What a Nanobody Needs to Hold a Glutamate-Rich Strand

The target is a DUF2283 domain-containing protein from Cyanobacteriota, and the sequence below may be one domain of it. The binder is a nanobody, a single antibody domain that meets its target through three loops, CDR1, CDR2 and CDR3. All structures and binding outcomes described here are computed by a structure prediction model; none is measured. Residues are numbered sequentially along each chain.

Target sequence: MKINYNSIEKTAYIELFSSEIIESEEVTSGIVYDFDAQEKIVGIELYHIEKLSIEELKSLYQVLETREEKQQLSDFLTSLIAVQAA

Starting nanobody sequence: QVQLVESGGGLVQAGGSLRLSCAASRRDDSIRKMAWFRQAPGKEREFVAKIRLYYGIATYGDSVKGRFTISRDKGKNTVYLQMDSLKPEDTAVYYCAASRSPSSSNAPEQYDYWGQGTQVTVSS

Structure prediction before any mutation:
Amino acid sequence: MKINYNSIEKTAYIELFSSEIIESEEVTSGIVYDFDAQEKIVGIELYHIEKLSIEELKSLYQVLETREEKQQLSDFLTSLIAVQAA
Amino acid sequence: QVQLVESGGGLVQAGGSLRLSCAASRRDDSIRKMAWFRQAPGKEREFVAKIRLYYGIATYGDSVKGRFTISRDKGKNTVYLQMDSLKPEDTAVYYCAASRSPSSSNAPEQYDYWGQGTQVTVSS
Repeated sequence: MKINYNSIEKTAYIELFSSEIIESEEVTSGIVYDFDAQEKIVGIELYHIEKLSIEELKSLYQVLETREEKQQLSDFLTSLIAVQAA
Repeated sequence: QVQLVESGGGLVQAGGSLRLSCAASRRDDSIRKMAWFRQAPGKEREFVAKIRLYYGIATYGDSVKGRFTISRDKGKNTVYLQMDSLKPEDTAVYYCAASRSPSSSNAPEQYDYWGQGTQVTVSS
């Protein structure tokens, strides 16, 4: 899992798999899921990250399958929340 | 082939809550998403909520966001709609639907299977 964060634009891209994107869906403002033909999530786009609620950010764990992916997300979200709290 | 059966509808006062259930008559692993639609008398069928079954990702119509929650039983073709802070405007027949399509469209035409509907009535 690879996370590309742009702190100036307040955007991020989380790459899960290198697979062809067949469909994309914005499930709530600021969270877009990219799907392959088997409904597997290949990527996640985050934008206006400063406006996302804790519940919206926690929803991202539901699409992660491994402990490593969940830990990487936790580290990323912890760094974001610490910065915003400052 | 697949039959969808809704339950949990009824009469409730404004501000109250209801929980709808929808179960498929048999498991069908080709079903990619399930949804709730509603139709009030004299109106078009309206998208309420959907859930993509593999991950449990939910999407909501603007009129119910923050008040309704869709969920599913993992490993079953069963979905629920928790309806909180109900308003008289939520009065409708609520339909369960299922789709084998990966499309993100919320149009009723994208759904292959439909339940018979359950009445929800919200009194003021």

The site on the target centers on a strand rich in negative charge, with Glu23, Glu25 and Glu26 between Ile22 and Val27. Beside it lie the aromatic residues Tyr33 and Phe35, a loop with Glu39, Lys40 and Ile41, and a patch formed by Gln62, Val63 and Glu65. A binder therefore faces acidic groups and greasy surface side by side. The starting nanobody meets them mostly with CDR2, helped by Arg32 in CDR1 and by Pro102 and Ser104 in CDR3. Each trial below mutates the best design so far, which at first is this starting nanobody.

1. This trial combines Tyr54 to Val and Tyr55 to Leu in CDR2 with Ser103 to Ile in CDR3. Tyr54 hydrogen bonds to the target's Glu65. Tyr55 lies against the target's Lys40, Ile41 and Val63 and hydrogen bonds to the backbone of Ile41, while Ser103 only grazes Glu23. The predicted affinity falls, and the starting nanobody is kept. The model gives no reliable placement for the new side chains. A likely reason is that neither Val nor Leu can make the hydrogen bonds of the tyrosines.

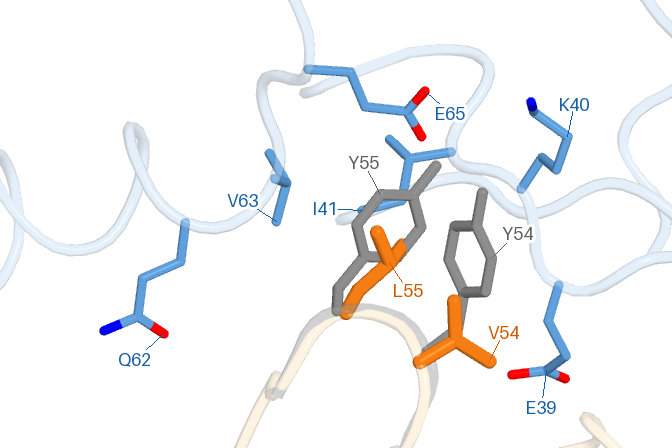
Tyr55 to Leu and Tyr54 to Val, laid onto the earlier design's pose near the target's Ile41, Val63 and Glu65; old side chains are gray, new ones orange and target residues blue. Throughout, dashed lines are the polar contacts of just the one model drawn; the description keeps to bonds found in a majority of the models.

2. Here Arg32 to His in CDR1 joins Arg52 to Asn and Tyr54 to Asn in CDR2. Arg32 rests on the target's Glu39. Arg52 forms salt bridges with Glu25 and Glu39 and covers Phe35, and Tyr54 hydrogen bonds to Glu65. The variant is predicted to bind more weakly, so the best design so far is unchanged. Its pose is too uncertain to read contacts from. Asn at position 52 probably offers too little: it has no charge for the glutamates and little surface for Phe35.

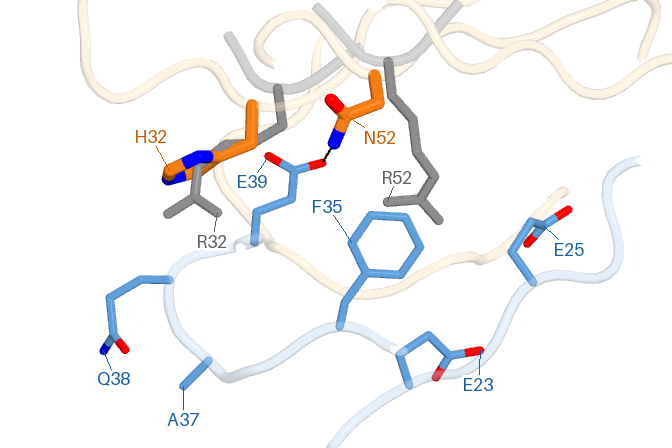
Arg52 to Asn and Arg32 to His, with the target's Glu25, Phe35 and Glu39.

3. The mutations are Arg32 to His, Tyr55 to Arg and Pro102 to His. In the best design so far, Arg32 and Pro102 both rest on the target's Glu39, and Tyr55 spans Lys40, Ile41 and Val63 with a hydrogen bond to the backbone of Ile41. The modelled interface deteriorates sharply, and all three mutations are dropped. No dependable new contacts emerge. Arg55 may suffer from bringing a positive charge to the target's Lys40, which is also positive.

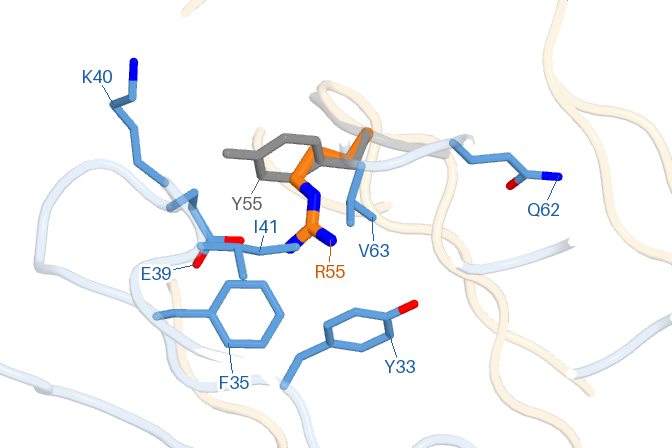
Tyr55 to Arg, laid onto the earlier design's pose near the target's Lys40, Ile41 and Val63.

4. Two mutations are made, Arg32 to Lys and Ser103 to Asp. Arg32 sits against the target's Glu39, and Ser103 makes only slight contact with Glu23. Predicted affinity stays about the same, and the best design so far is not replaced. Lys32 still rests on Glu39, but Asp103 places a negative charge close to Glu23. Elsewhere, the binder's Arg52 loses its salt bridge with Glu39 and Ile57 loses contact with Phe35. Swapping one positive residue for another at position 32 plausibly changes little.

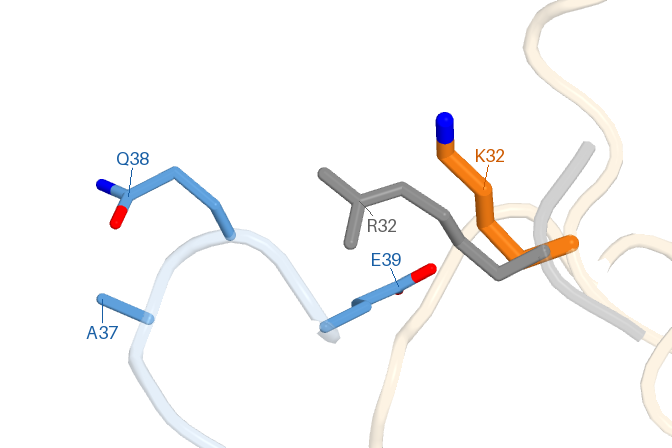
Arg32 to Lys, with the target's Ala37, Gln38 and Glu39.

5. This trial pairs Ile57 to Val with Ala58 to Leu, neighbors in CDR2. Ile57 nestles among the target's Val27, Tyr33, Phe35 and Val63, whereas Ala58 just reaches Val27. The pair is predicted to impair binding, and neither mutation is carried forward. The model does not settle on a pose that can be trusted. Val is slightly smaller than Ile, so it may cover less of this nonpolar patch.

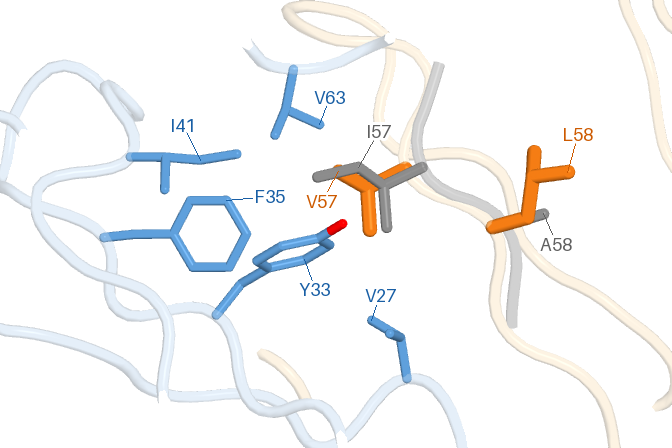
Ile57 to Val and Ala58 to Leu, with the target's Val27, Tyr33, Phe35 and Val63.

6. Arg52 to Phe in CDR2 is combined with Ser104 to Pro in CDR3. Arg52 bridges the target's Glu25 and Glu39 and lies over Phe35. Ser104 hydrogen bonds to Glu23 through both its backbone and its side chain, and also touches Glu25. Predicted affinity falls, so both original residues stay. The new contacts cannot be read with confidence. One probable cost is that Pro has no hydroxyl group with which to hydrogen bond to Glu23.

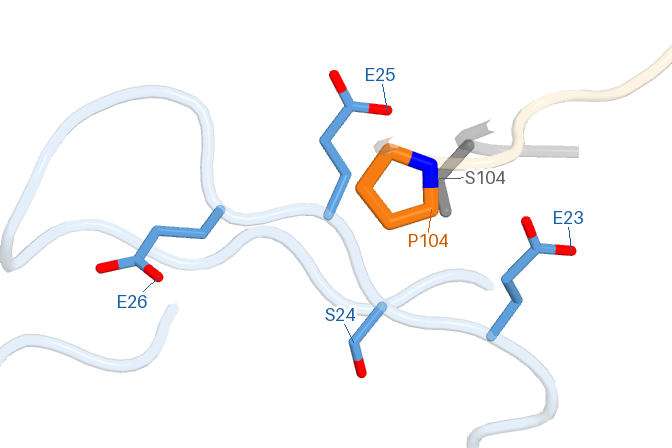
Ser104 to Pro, with the target's Glu23, Ser24 and Glu25.

7. The mutations are Tyr54 to Gln and Thr59 to Gly, both in CDR2. Tyr54 hydrogen bonds to the target's Glu65, and Thr59 hydrogen bonds to Glu25. With both changed, the nanobody is predicted to bind more weakly, and the best design so far stands. Again the predicted pose is unreliable. Gly has no side chain to hydrogen bond with Glu25, which may contribute; Gln can still form hydrogen bonds, so that ability alone may not be enough at position 54.

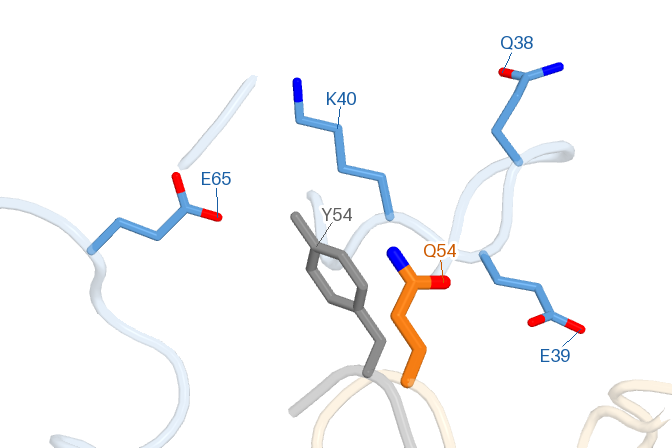
Tyr54 to Gln, with the target's Glu39, Lys40 and Glu65.

8. Arg52 to Asn returns, this time with Ala58 to Tyr. Arg52 has its salt bridges to the target's Glu25 and Glu39 and its contact with Phe35; Ala58 has little more than a light touch on Val27. The modelled interface becomes much worse, and the pair is discarded. Where the new side chains would sit remains unclear. As in trial 2, Asn supplies neither charge nor much surface, though the far bulkier Tyr58 could equally be at fault.

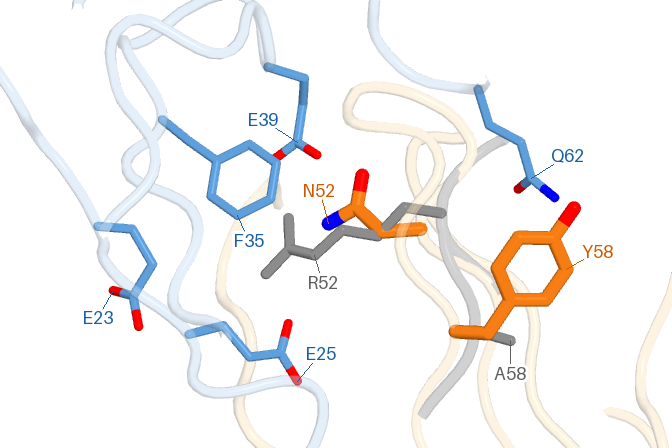
Arg52 to Asn and Ala58 to Tyr, laid onto the earlier design's pose near the target's Glu25, Phe35 and Glu39.

9. Three mutations come together: Tyr55 to Gln, Ile57 to Phe and Ser104 to Arg. Tyr55 covers the target's Lys40, Ile41 and Val63, Ile57 fills in against Val27, Tyr33, Phe35 and Val63, and Ser104 hydrogen bonds to Glu23. Binding is predicted to be impaired, and nothing is carried forward. The model offers no firm replacement contacts. Gln55 lacks the aromatic ring of Tyr, which probably leaves the greasy part of the site less well covered.

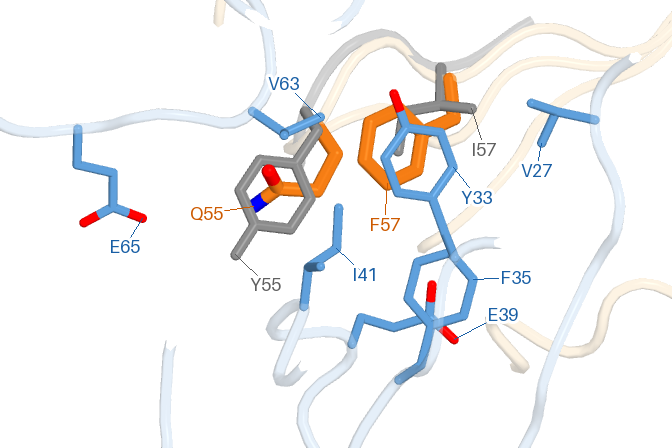
Tyr55 to Gln and Ile57 to Phe, laid onto the earlier design's pose near the target's Val27, Phe35, Ile41 and Val63.

10. Both mutations here replace arginines, Arg32 to Val and Arg52 to Trp. Arg32 rests on the target's Glu39, while Arg52 makes salt bridges with Glu25 and Glu39 and lies on Phe35. The modelled interface improves, so Val32 and Trp52 enter the best design so far. Val32 still touches Glu39 and Trp52 still covers Phe35, though the salt bridges are gone. The binder's Tyr55 now reaches Phe35, and Thr59 trades its hydrogen bond to Glu25 for contact with Glu25 and Val27. Trp's broad aromatic surface plausibly suits Phe35.

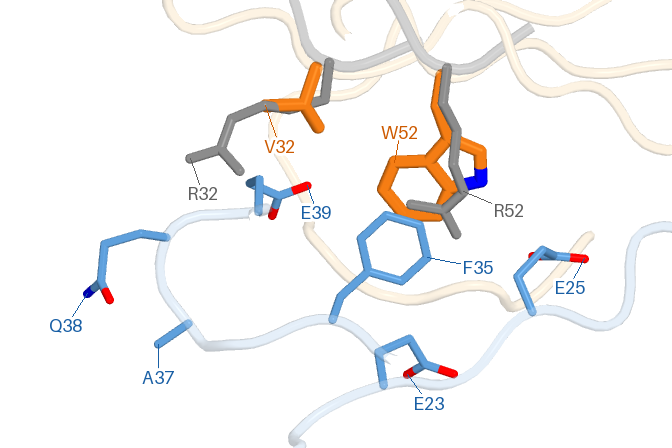
Arg52 to Trp and Arg32 to Val, with the target's Glu25, Phe35 and Glu39.

11. On this updated design, the trial makes Tyr55 to Ser, Ser103 to Gly and Ser104 to Arg. Tyr55 now covers the target's Phe35, Lys40, Ile41 and Val63, and hydrogen bonds to the backbone of Ile41 and, through its own backbone, to Gln62. Ser103 hardly meets Glu23; Ser104 hydrogen bonds to Glu23 and to the backbone of Ser24. Predicted affinity drops steeply, and the mutations are rejected. No pose is clear enough to interpret. Ser55 is probably too small to cover what Tyr55 covers.

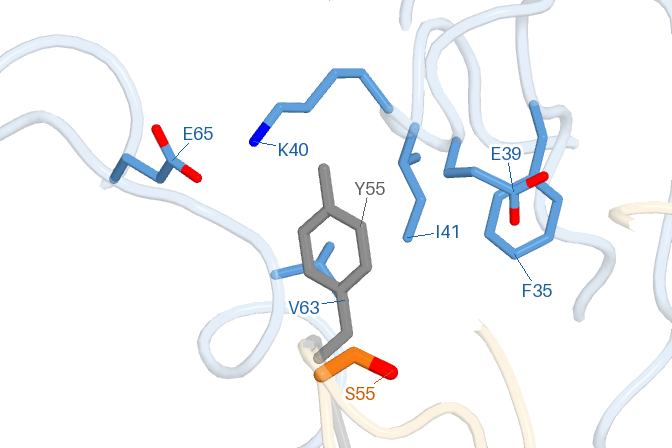
Tyr55 to Ser, laid onto the earlier design's pose near the target's Phe35, Lys40, Ile41 and Val63.

12. Gly56 to Tyr in CDR2 is joined by Pro102 to Arg in CDR3. Gly56 hydrogen bonds to the target's Gln62 through its backbone, and Pro102 rests on Ile22 and Glu39. The double mutant is predicted to bind far more weakly, leaving Gly56 and Pro102 in place. Its contacts cannot be assigned reliably. Tyr56 may crowd the interface, since it puts a large side chain where glycine has none.

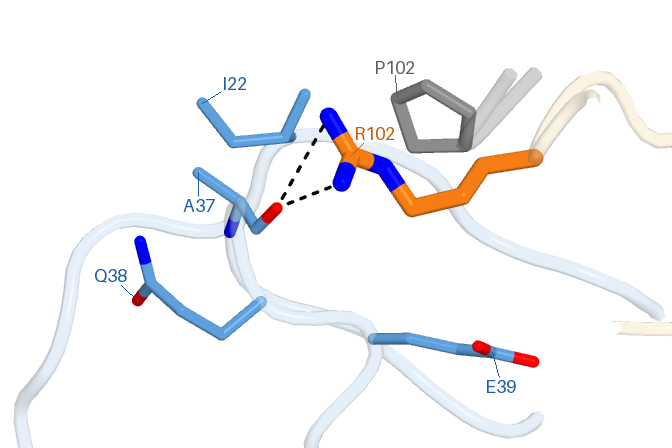
Pro102 to Arg, with the target's Ile22, Ala37 and Glu39.

13. Two CDR3 prolines change, Pro102 to Ile and Pro108 to Val. Pro102 touches the target's Ile22 and Glu39; Pro108 has no steady contact with the target. Binding is predicted to improve greatly, and Ile102 and Val108 join the best design so far. Ile102 keeps both contacts and adds Ala37, while Ser104 regains a backbone hydrogen bond to Glu23. Val108 still makes no steady contact. The nonpolar side chain of Ile plausibly suits Ile22 and Ala37, but the trial cannot separate its effect from that of Val108.

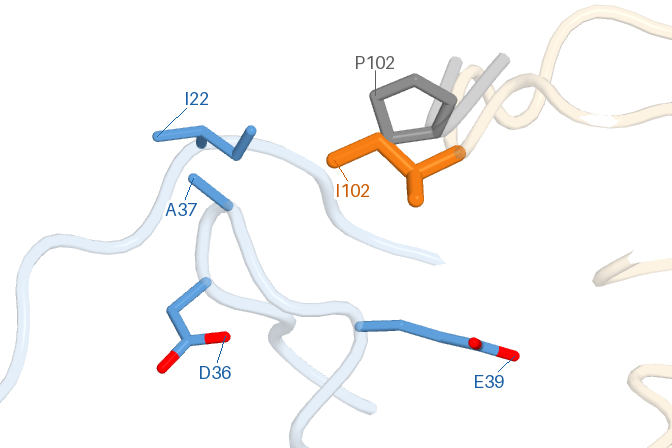
Pro102 to Ile, with the target's Ile22, Ala37 and Glu39.

14. This trial makes Trp52 to Arg, which restores the starting residue, together with Tyr55 to Asp. Trp52 hydrogen bonds to the target's Glu25 and covers Phe35. Tyr55 spans Phe35, Lys40, Ile41 and Val63, with hydrogen bonds to the backbone of Ile41 and from its own backbone to Gln62. The modelled interface deteriorates severely, and Trp52 and Tyr55 are retained. The pose is not dependable. Asp55, small and charged, is probably a poor cover for Phe35, Ile41 and Val63.

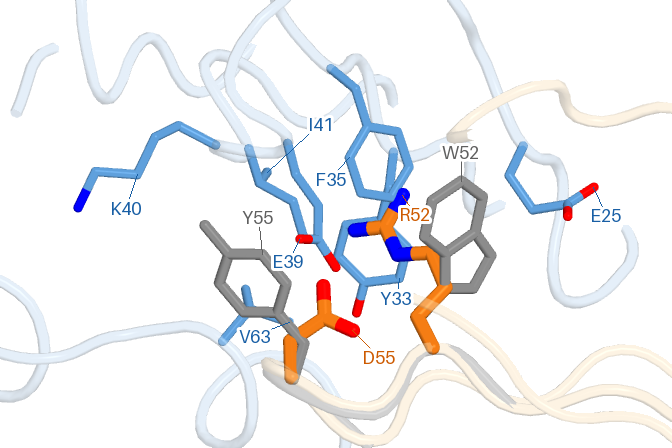
Tyr55 to Asp and Trp52 to Arg, laid onto the earlier design's pose near the target's Glu25, Phe35, Ile41 and Val63.

15. Lys50 to Arg and Tyr54 to His are tried together in CDR2. Lys50 forms a salt bridge with the target's Glu25, and Tyr54 both hydrogen bonds to and rests on Glu65. Predicted affinity falls heavily, so neither mutation is kept. Yet Arg50 keeps the salt bridge and His54 keeps the hydrogen bond, losing only the broader contact with Glu65. Nearby, Tyr55 loses its backbone hydrogen bond to Gln62, while Thr59 swaps contact with Val27 for a hydrogen bond to Glu25. These modest shifts do not explain so large a drop.

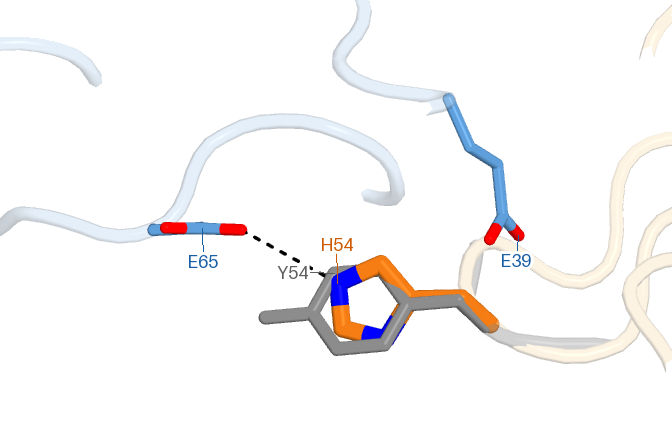
Tyr54 to His, with the target's Glu39 and Glu65.

16. The mutations are Tyr54 to Phe and Ser104 to Thr. Tyr54 hydrogen bonds to the target's Glu65 and rests on it. Ser104 hydrogen bonds to Glu23 through backbone and side chain, and to the backbone of Ser24. The pair is predicted to impair binding badly, and the best design so far is unchanged. Phe54 scarcely meets Glu65, and Thr104 loses the backbone hydrogen bond to Glu23 but keeps the other two. Phe has no hydroxyl group, which likely accounts for the lost bond to Glu65.

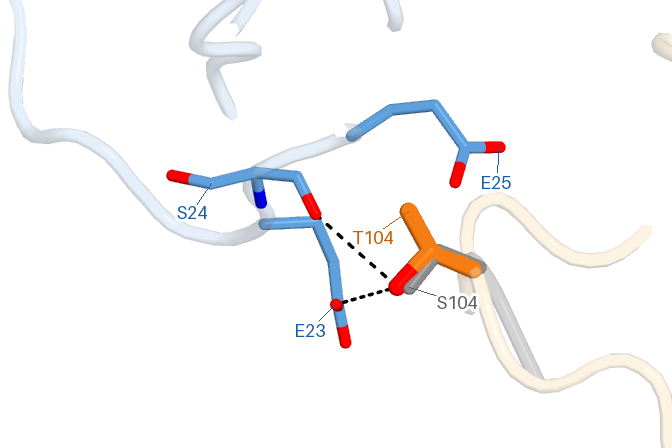
Ser104 to Thr, with the target's Glu23, Ser24 and Glu25.

17. Trp52 to Tyr is combined with two CDR3 mutations, Arg100 to Gln and Gln110 to Val. Trp52 hydrogen bonds to the target's Glu25 and covers Phe35; Arg100 and Gln110 make no steady contact. The nanobody is predicted to bind more tightly, and all three mutations are carried forward. Tyr52 keeps the hydrogen bond and rests on both Glu25 and Phe35. Gln100 comes just within reach of Glu39, Val110 stays out of contact, and Ile102 exchanges Ala37 for Phe35. Tyr plausibly suits position 52 because it combines an aromatic ring with a hydroxyl group.

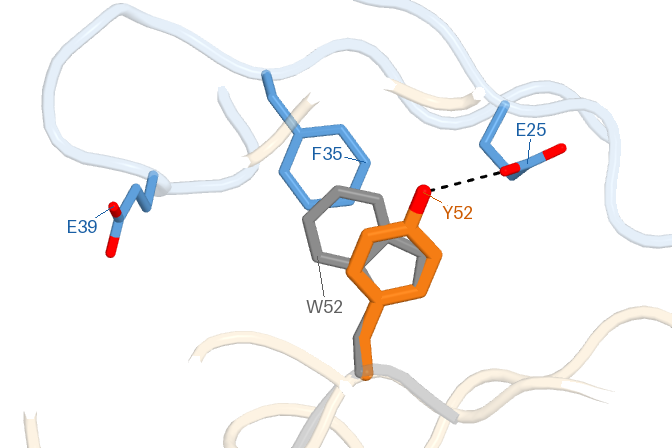
Trp52 to Tyr, with the target's Glu25, Phe35 and Glu39.

The overall best is the design from trial 17, with Val32, Tyr52, Gln100, Ile102, Val108 and Val110. It is predicted to bind far more tightly than the starting nanobody.

Best nanobody sequence: QVQLVESGGGLVQAGGSLRLSCAASRRDDSIVKMAWFRQAPGKEREFVAKIYLYYGIATYGDSVKGRFTISRDKGKNTVYLQMDSLKPEDTAVYYCAASQSISSSNAVEVYDYWGQGTQVTVSS

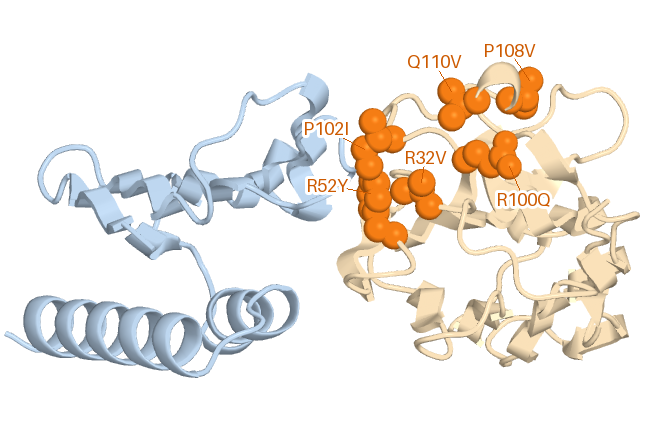
The whole complex, with the target pale blue, the nanobody pale orange and the side chains that differ from the start shown as orange spheres.

What does this target want from a binder? Every trial changes at least two residues, so each lesson is a leaning, not proof. The predictions favor a CDR2 that joins aromatic surface to hydrogen bonding. Position 52 favors Tyr or Trp, which cover the target's Phe35 and can hydrogen bond to Glu25; Asn fares poorly twice, and Phe and a return to Arg also fail in company. Positions 54 and 55 favor Tyr, since every replacement tried there accompanies a loss. Lys50 answers Glu25 with positive charge, and although Arg keeps that salt bridge, its one trial goes badly.

Around this core, position 57 favors Ile against the nonpolar patch, and positions 56 and 58 appear to favor staying small. In CDR3, position 102 favors nonpolar Ile over Arg or His, and Ser104 favors remaining Ser, with its hydrogen bonds to Glu23 and Ser24. Position 32 is more tolerant: Lys changes little, and Val belongs to a better design. The broad caution is that an acidic site does not simply reward more positive charge. The predictions favor keeping Lys50, covering the greasy surface, and avoiding substitutions that give up the tyrosines' rings or hydroxyl groups.